Target, a Roadblock/LAMTOR2 domain-containing protein from Puccinia: MLLNIEGTTSLLAQVVTPKTFLAALITLDGRVVAFHIHPSAIVADEDEQSDGSDQAKIAAAIASGLWREDCYQRPFSSTSKTEVARELGQLRLNFTPPFLLVLVGKTGSVSIDTLSMKAQLLQDQLKGPFSNIVF

Starting design, an 87-residue minibinder: SDAREHVRRLIREVEEAKRRGIDPEGAQNAIDLLRRILESEEFRILERRGPAEAVMRFMDKLKGVAEDGSPELAFQILQKHARRAAQ

Predicted starting complex, target first:
């Protein structure tokens, strides 16, 4: 499988705004494949420069955990989920095999409908590249 | 049409929200998008082909995407739906 990380990051960036501040593509076990975070959402310690990768890793851990729980309870029907993770924000998860697409928005600032439409757009765009992955 | 009047109503509502200071940047994005939609061939296609209630709900969702700061993305979504409706 040859996934173009730069191209994938560019696709993720198209939906990122200050309100929908993080988009990530992750493995089902919680590893970050690609992400884009709005600069205004990056949290950095005073003596560190950050590219937001730690925030993406936290989102991936939460998202994979939520997805695992959902699959355990509904093993044949889960395709998408929206959840509030108190300190992270509002998460939208779309299963985009073999990966999980994760969008994070500021709770109360972005609607579930907006996250759903953005996630569906990305999922549709990613399905072409992913259709060539054979396992 | 009912859908076209709905979009005009949305513009008036968002203009009022903007005048009251509610999220003025998001409001302006939505106004610009909705005015562009009214003049678009894509919207004319959807008016002819879709049930008016479905088109009105779709316009509500596109307004939200523009308010979130993605008005060009909202218009791309409109274009995609119009192409499918025209087939």
């Amino acid at each position: 499988m040859l996934l173009n990380i730069e191209g994938t990051t560019s696709l993720l960036a198209q939906v990122v705004t200050p309100k929908t501040f993080l988009a990530a593509l992750i493995t089902l076990d919680g590893r970050v494949v690609a992400f884009h975070i709005h600069p205004s959402a990056i949290v950095a310690d005073e003596d560190e420069q950050s590219d937001g990768s730690d925030q993406a890793k936290i989102a991936a851990a939460i998202a994979s955990g939520l997805w695992r729980e959902d699959c355990y309870q509904r093993p044949f029907s889960s395709t998408s989920k929206t959840e509030v993770a108190r300190e992270l924000g509002q998460l939208r998860l779309n299963f985009t095999p073999p990966f999980l697409l994760v969008l994070v928005g500021k709770t109360g600032s972005v609607s579930i409908d907006t996250l759903s439409m953005k996630a569906q757009l990305l999922q549709d765009q990613l399905k072409g590249p992913f259709s060539n992955i054979v396992f | 049409s009912d859908a076209r009047e709905h979009v005009r109503r949305l513009i008036r509502e968002v203009e009022e929200a903007k005048r009251r200071g509610i999220d003025p940047e998001g409001a302006q994005n939505a106004i610009d998008l909705l005015r562009r939609i009214l003049e678009s061939e894509e919207f004319r296609i959807l008016e002819r082909r879709g049930p008016a209630e479905a088109v009105m709900r779709f316009m509500d969702k596109l307004k939200g995407v523009a308010e979130d700061g993605s008005p060009e993305l909202a218009f791309q979504i409109l274009q995609k739906h119009a192409r499918r409706a025209a087939q």

The site combines target helix residues (Q14, V15 and a stretch from D113 to Q125) with the loop residues T17, K19, T20 and V110. M117 and L121 offer greasy surface amid polar and charged neighbours, and the binder meets them mainly with its helices 4 and 5. Every structure and outcome here comes from a computer prediction, and none from an experiment.

Each mutant carries one or more swaps in the binder and is compared with the parent, the best design up to that point.

## Mutant 1: D68->P

The binder's D68, in helix 4, hydrogen bonds to the target's T17 and T20, rests against V110 and T114, and forms a salt bridge with K118. Proline here is predicted to be very damaging, and no reliable binding arrangement emerges. It has neither a carboxylate nor a backbone NH, so it probably dismantles this polar network, and may distort the helix too.

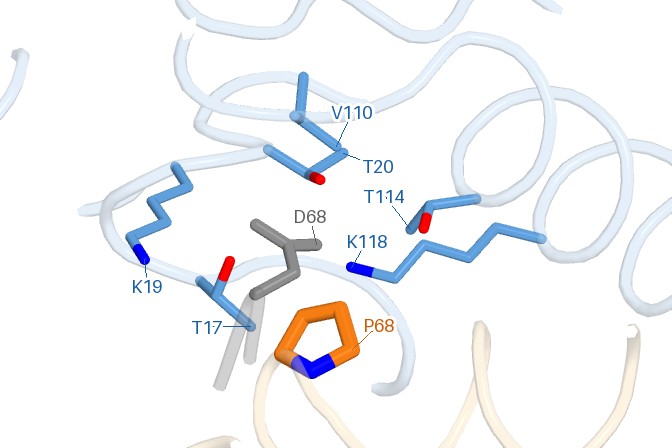
D68->P beside target T17, T20 and K118, with the old side chain gray, the new one orange and target residues blue. In every panel, a dashed line is a polar contact in that particular model; the text follows the consensus of the predictions, so the two can differ.

## Mutant 2: K61->F + L62->Y

In helix 4, K61 lies against the target's D113 and M117, while L62 just grazes M117. The calculation strongly disfavors the pair and cannot place the binder with confidence. Two aromatic rings may be too bulky here, though either swap could be responsible.

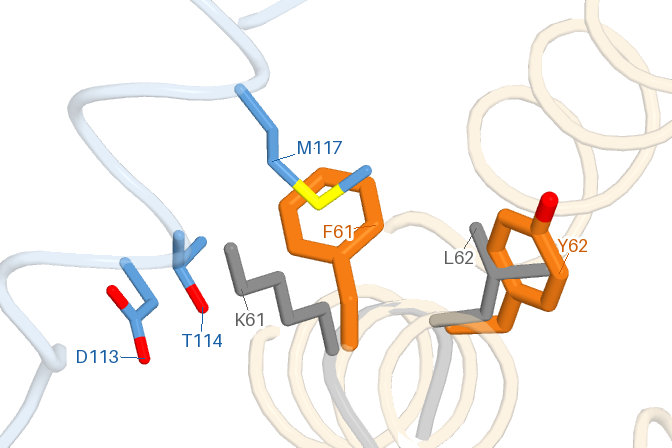
K61->F + L62->Y laid onto the parent's pose, with target D113, T114 and M117.

## Mutant 3: L62->E

This time L62, with its faint contact to the target's M117, changes alone. Glutamate is expected to hurt badly, leaving the binding mode uncertain. So light a contact hardly explains that. Perhaps the leucine supports the binder's own fold, or sits where a charge is costly to bury.

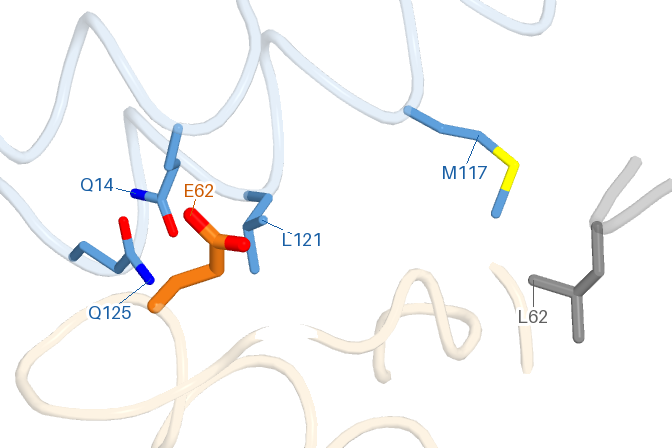
L62->E overlaid on the parent's pose, near target M117 and L121.

## Mutant 4: H81->Y

H81 sits in the binder's helix 5 and has no consistent contact with the target. The mutant is a better predicted binder and becomes the parent. Tyrosine makes no lasting contact either, so the interface does not explain the gain.

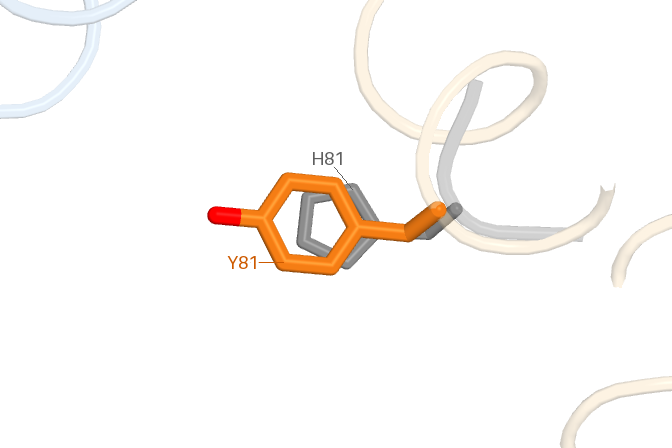
H81->Y, with no target residue close enough to draw.

## Mutant 5: F58->L + L73->I

F58 in helix 4 leans on the target's M117, and L73 in helix 5 touches Q14, V15, K118 and L121. Together the swaps are predicted to be advantageous, and both are carried forward.

L58 only brushes M117. I73 keeps the leucine's partners except K118, and the binder's Q76 gains a hydrogen bond to the target's Q125. Reshaping these hydrophobic side chains may let helix 5 settle more comfortably, but neither swap can claim the credit alone.

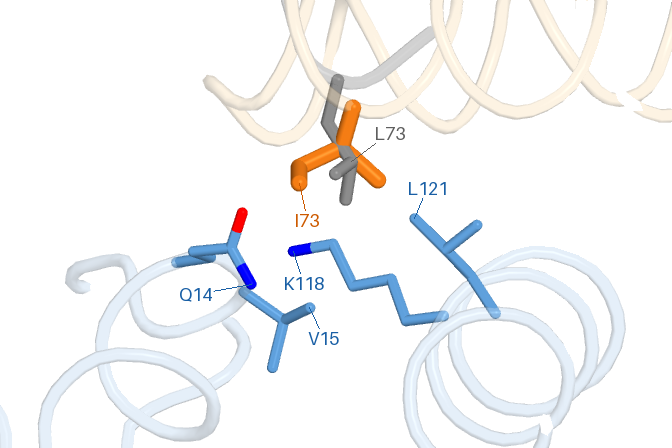
L73->I among target Q14, V15, K118 and L121.

## Mutant 6: I73->H

The newly installed I73 nestles against the target's Q14, V15 and L121. Histidine makes a far poorer predicted binder, with no dependable placement on the target. A flat, polar ring is probably a poor substitute for an aliphatic side chain next to valine and leucine.

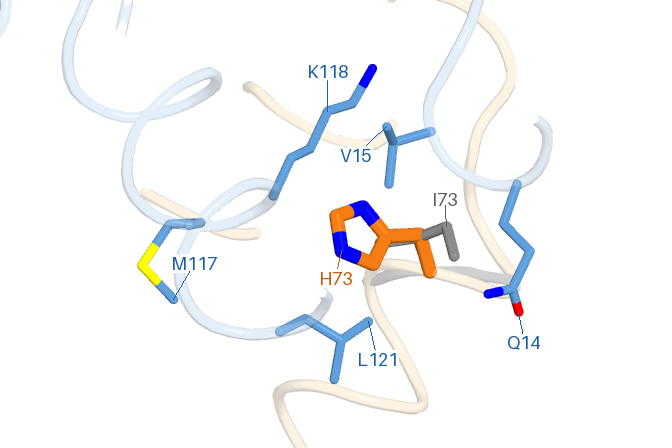
I73->H superimposed on the parent's pose, with target Q14, V15 and L121.

## Mutant 7: K61->A

The long side chain of K61 reaches both D113 and M117 on the target. Trimming it is predicted to be harmful. A61 still touches M117 but no longer D113, and farther off, the binder's I73 loses V15 and Q76 loses its bond to Q125. Lysine likely suits this spot because its carbon chain can cover methionine while its charge sits near an aspartate.

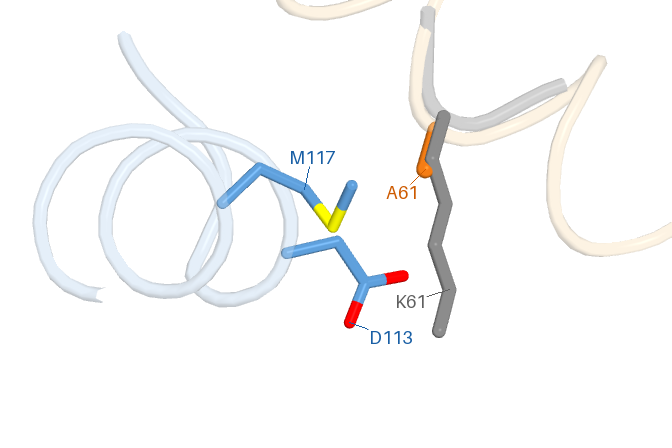
K61->A with target D113 and M117.

## Mutant 8: G64->S + G69->S

G64 in helix 4 skims the target's T114, and G69, in the following loop, skims T17. The double swap is disfavored by the calculation.

S64 lightly meets S111 and T114, S69 hydrogen bonds to K118, and the binder's K80 and Y81 settle against D124 and M117, respectively. However, D68 loses its backbone bond to T17, S70 its bond to K118, and I73 its contact with V15. The added side chains may displace a loop that was already well seated.

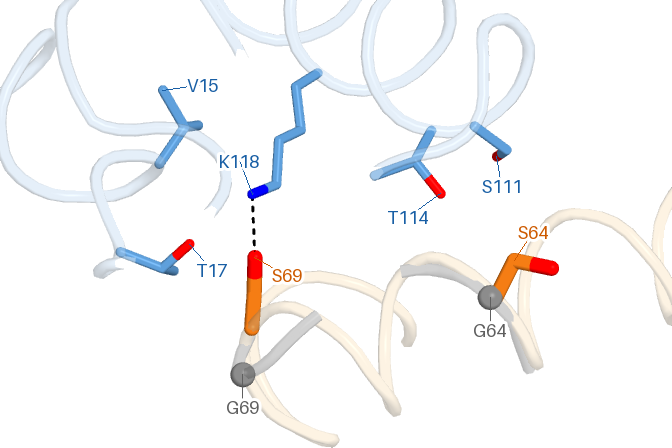
G64->S + G69->S near target T17, S111, T114 and K118.

## Mutant 9: I73->Q

Position 73 again starts from isoleucine, in contact with the target's Q14, V15 and L121. Glutamine is expected to hurt a great deal. It still touches Q14 and L121 and even hydrogen bonds to the backbone of Q14, but the V15 contact goes, as does the bond from the binder's Q76 to Q125. As with histidine, polarity seems a poor trade for hydrophobic fit.

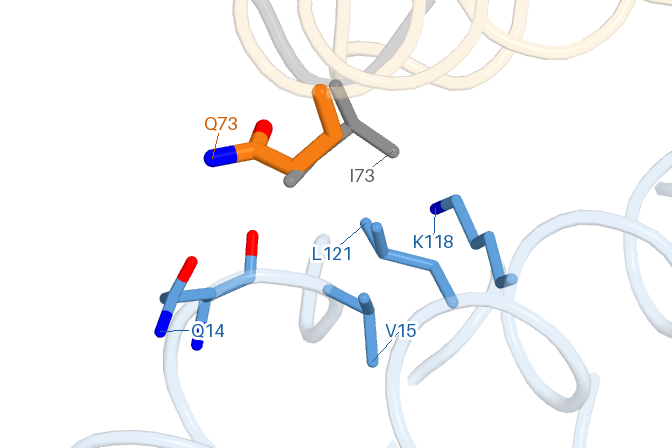
I73->Q with target Q14, V15 and L121.

## Mutant 10: D68->A + I73->P

D68 engages the target's T17, T20, T114 and K118, while I73 covers Q14, V15 and L121. Replacing both is predicted to be severely damaging, and no convincing complex forms in the model. Alanine cannot make the aspartate's side-chain bonds and proline may disrupt helix 5, so either could be enough.

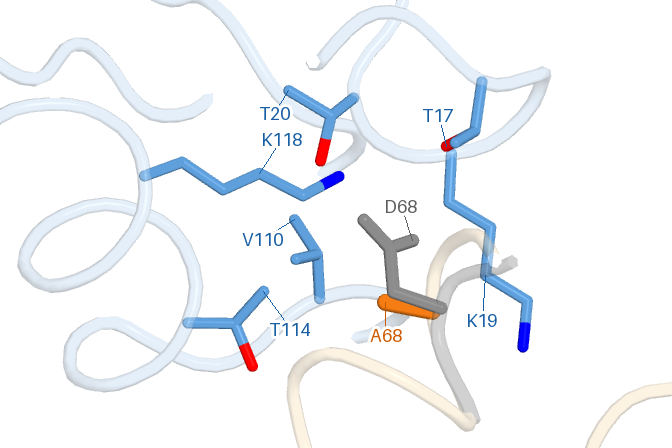
D68->A laid onto the parent's pose, near target T17, T20 and K118.

## Mutant 11: K80->Q

K80, in helix 5, forms a salt bridge with the target's D124. The calculation favors glutamine, and this mutant takes over as parent.

Q80 makes only glancing contact with L121 and D124, while the binder's D68 gains packing against T17 and I73 loses V15. These shifts do not clearly account for the gain, but the lysine's salt bridge appears dispensable. Exposed ion pairs often contribute little, because water competes for both charges.

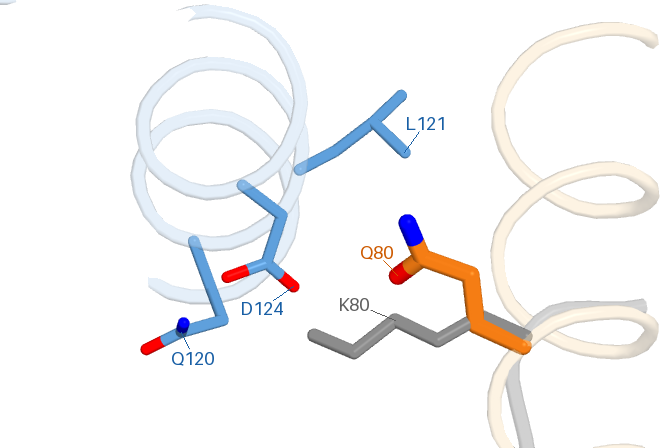
K80->Q with target Q120, L121 and D124.

## Mutant 12: G50->V + G69->S

Both glycines lie in binder loops, G50 without a regular target contact and G69 just reaching T17. The result is a poorer predicted binder.

S69 again bonds to the target's K118, and Q80 gains contact with L121 and a hydrogen bond to D124, while V50 finds no partner. Meanwhile D68 loses its hydrogen bonds to T17, and the binder's D23 its salt bridge with K19. Both mutants containing S69 weaken D68's hold on T17, which casts suspicion on the serine without isolating it.

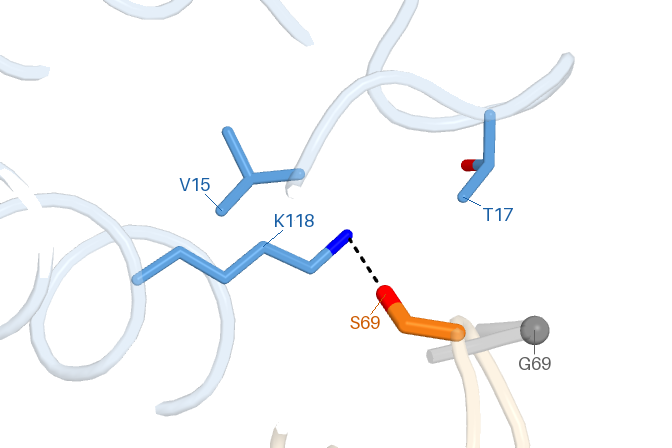
G69->S near target V15, T17 and K118.

## Mutant 13: G50->V + I77->L

G50 has no stable partner on the target, whereas I77 in helix 5 sits on M117 and L121. This combination is expected to hurt. L77 keeps both contacts, V50 adds none, and the binder's Y81 now meets M117, so the contacts leave the loss unexplained. Valine could strain the loop, or leucine could fit less snugly.

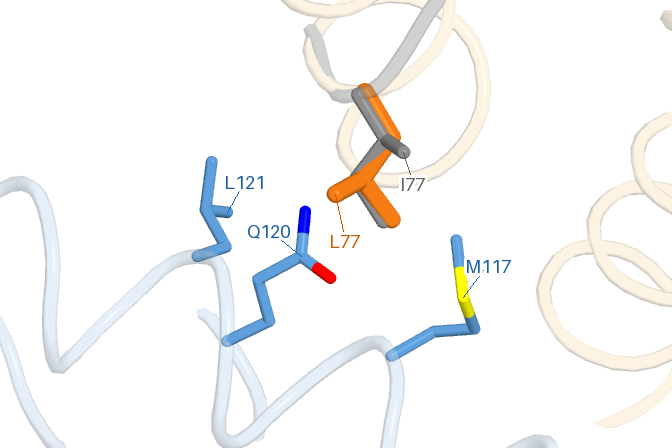
I77->L with target M117, Q120 and L121.

## Mutant 14: R57->E

R57 belongs to helix 4 but makes no persistent contact with the target. Reversing its charge is predicted to be harmless, with no real gain, so the parent stays. E57 also stays clear of the target, which probably explains the indifference.

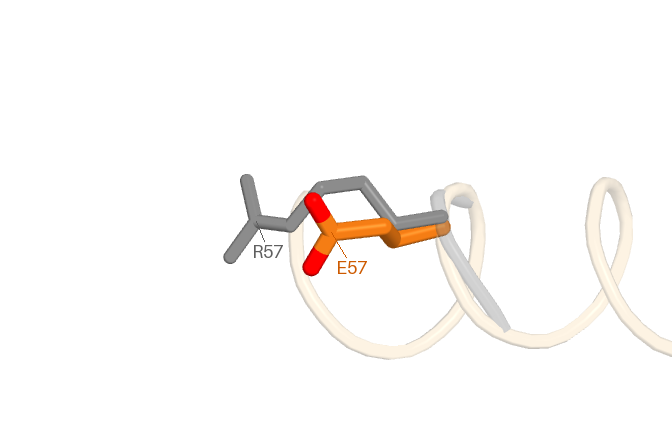
R57->E, with no target residue within drawing range.

## Mutant 15: A52->P

A52, early in helix 4, likewise has no regular target partner. Proline is predicted to be tolerated, leaving things about level, and is not kept. P52 gains no contact, and the binder's D68 loses its packing against T17. Proline is generally easiest to accommodate in a helix's first turn, which may be why it costs so little here.

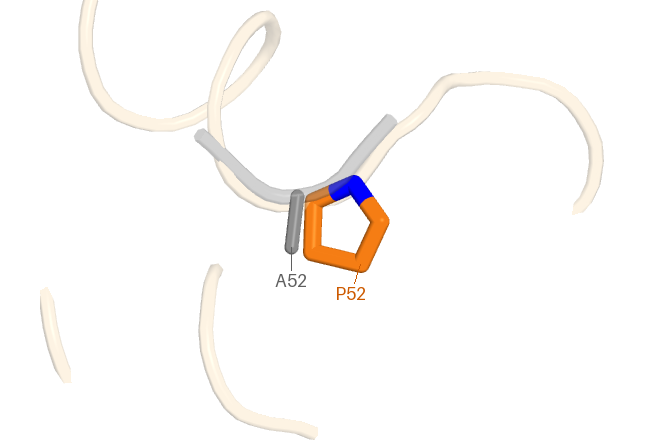
A52->P, with no target residue near enough to show.

## Mutant 16: L62->R

L62 still makes only passing contact with the target's M117. Arginine is heavily disfavored by the calculation, which finds no trustworthy docking position. Since either charge fares badly here, the likelier requirement is a hydrophobic side chain, perhaps to hold the binder's helices together.

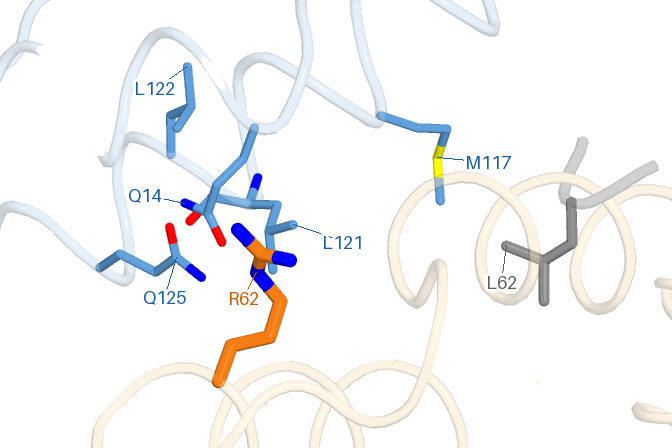
L62->R overlaid on the parent's pose, near target M117, L121 and Q125.

## Mutant 17: L58->K

L58 sits at the fringe of the target's M117. Lysine in its place is predicted to be harmful. Both K58 and the binder's L62 now press on M117, while D68 loses its packing against T17. Extra contact need not help when it brings a charge into greasy surroundings, which may be the cost here.

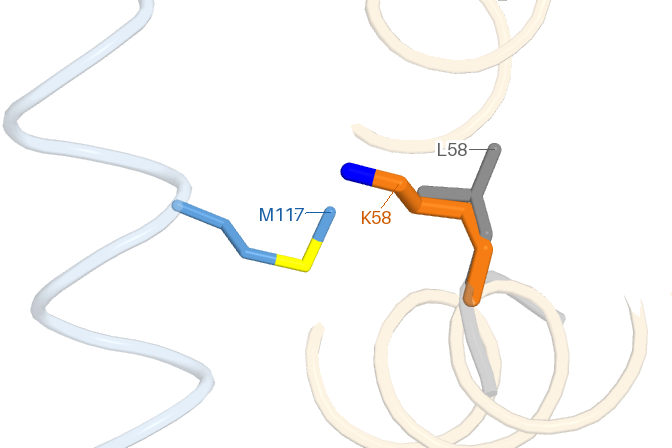
L58->K beside target M117.

## Mutant 18: A3->V + I77->L

A3, in helix 1, has no lasting target contact, and I77 rests on the target's M117 and L121. The calculation disfavors the pair. V3 remains unengaged, L77 retains both partners, and the binder's Y81 gains a hydrogen bond to Q120. Two losses now share L77, hinting that isoleucine's shape fits better, though leucine is never tried alone.

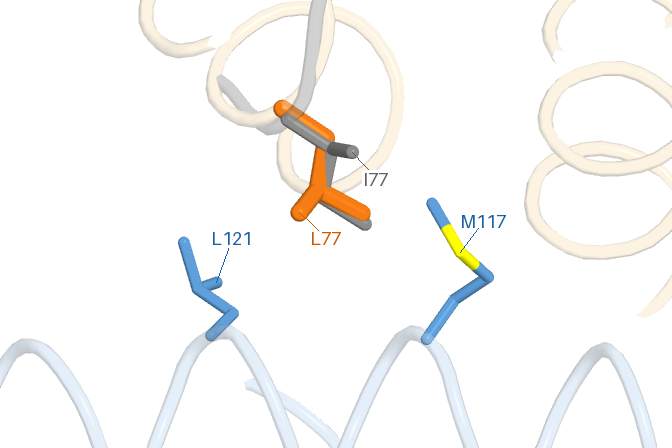
I77->L against target M117 and L121.

## Mutant 19: D68->Q

D68 hydrogen bonds to the target's T17 and T20, touches T114 and pairs with K118. Glutamine is expected to be very harmful, and the model cannot settle on a complex. It can still form hydrogen bonds, but it is longer and neutral, suggesting that aspartate's short reach, its charge or both are needed.

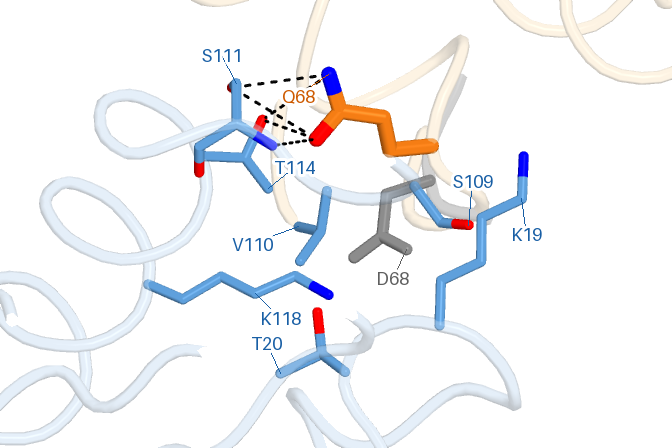
D68->Q near target K19, T20, T114 and K118.

## What this target wants

The best design is mutant 11, carrying F58->L + L73->I + K80->Q + H81->Y. It is a far better predicted binder than the start, with a confidently modelled interface.

Final sequence: SDAREHVRRLIREVEEAKRRGIDPEGAQNAIDLLRRILESEEFRILERRGPAEAVMRLMDKLKGVAEDGSPEIAFQILQQYARRAAQ

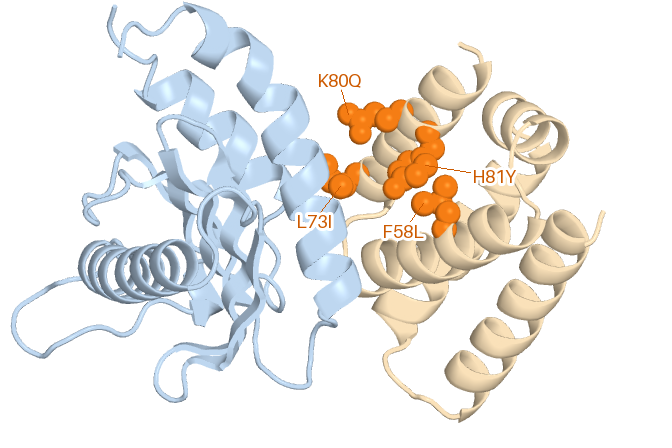
The final complex, with the target pale blue, the binder pale orange and side chains that differ from the start as orange spheres.

The predictions favor a polar anchor beside a hydrophobic patch. The anchor is the binder's D68, a short acid that ties together the target's T17, T20 and K118, with S70 also bonding to K118. On the patch, K61 and V65 cover the target's M117, I73 meets Q14 and L121, and I77 spans M117 and L121. Position 61 prefers lysine to alanine, and 73 prefers an aliphatic side chain.

Around the rim, the binder's D23, Q76 and R84 pair with the target's K19, Q125 and D124, respectively, though none is tested directly. Glutamine at 80 and tyrosine at 81 are favored despite little direct contact.

The calculations argue against replacing D68, putting polar side chains at 73, charging 62 or placing lysine at 58. More tentatively, they favor keeping G69 and I77. Above all, they suggest that a new hydrogen bond is seldom worth disturbing the anchor or the hydrophobic fit.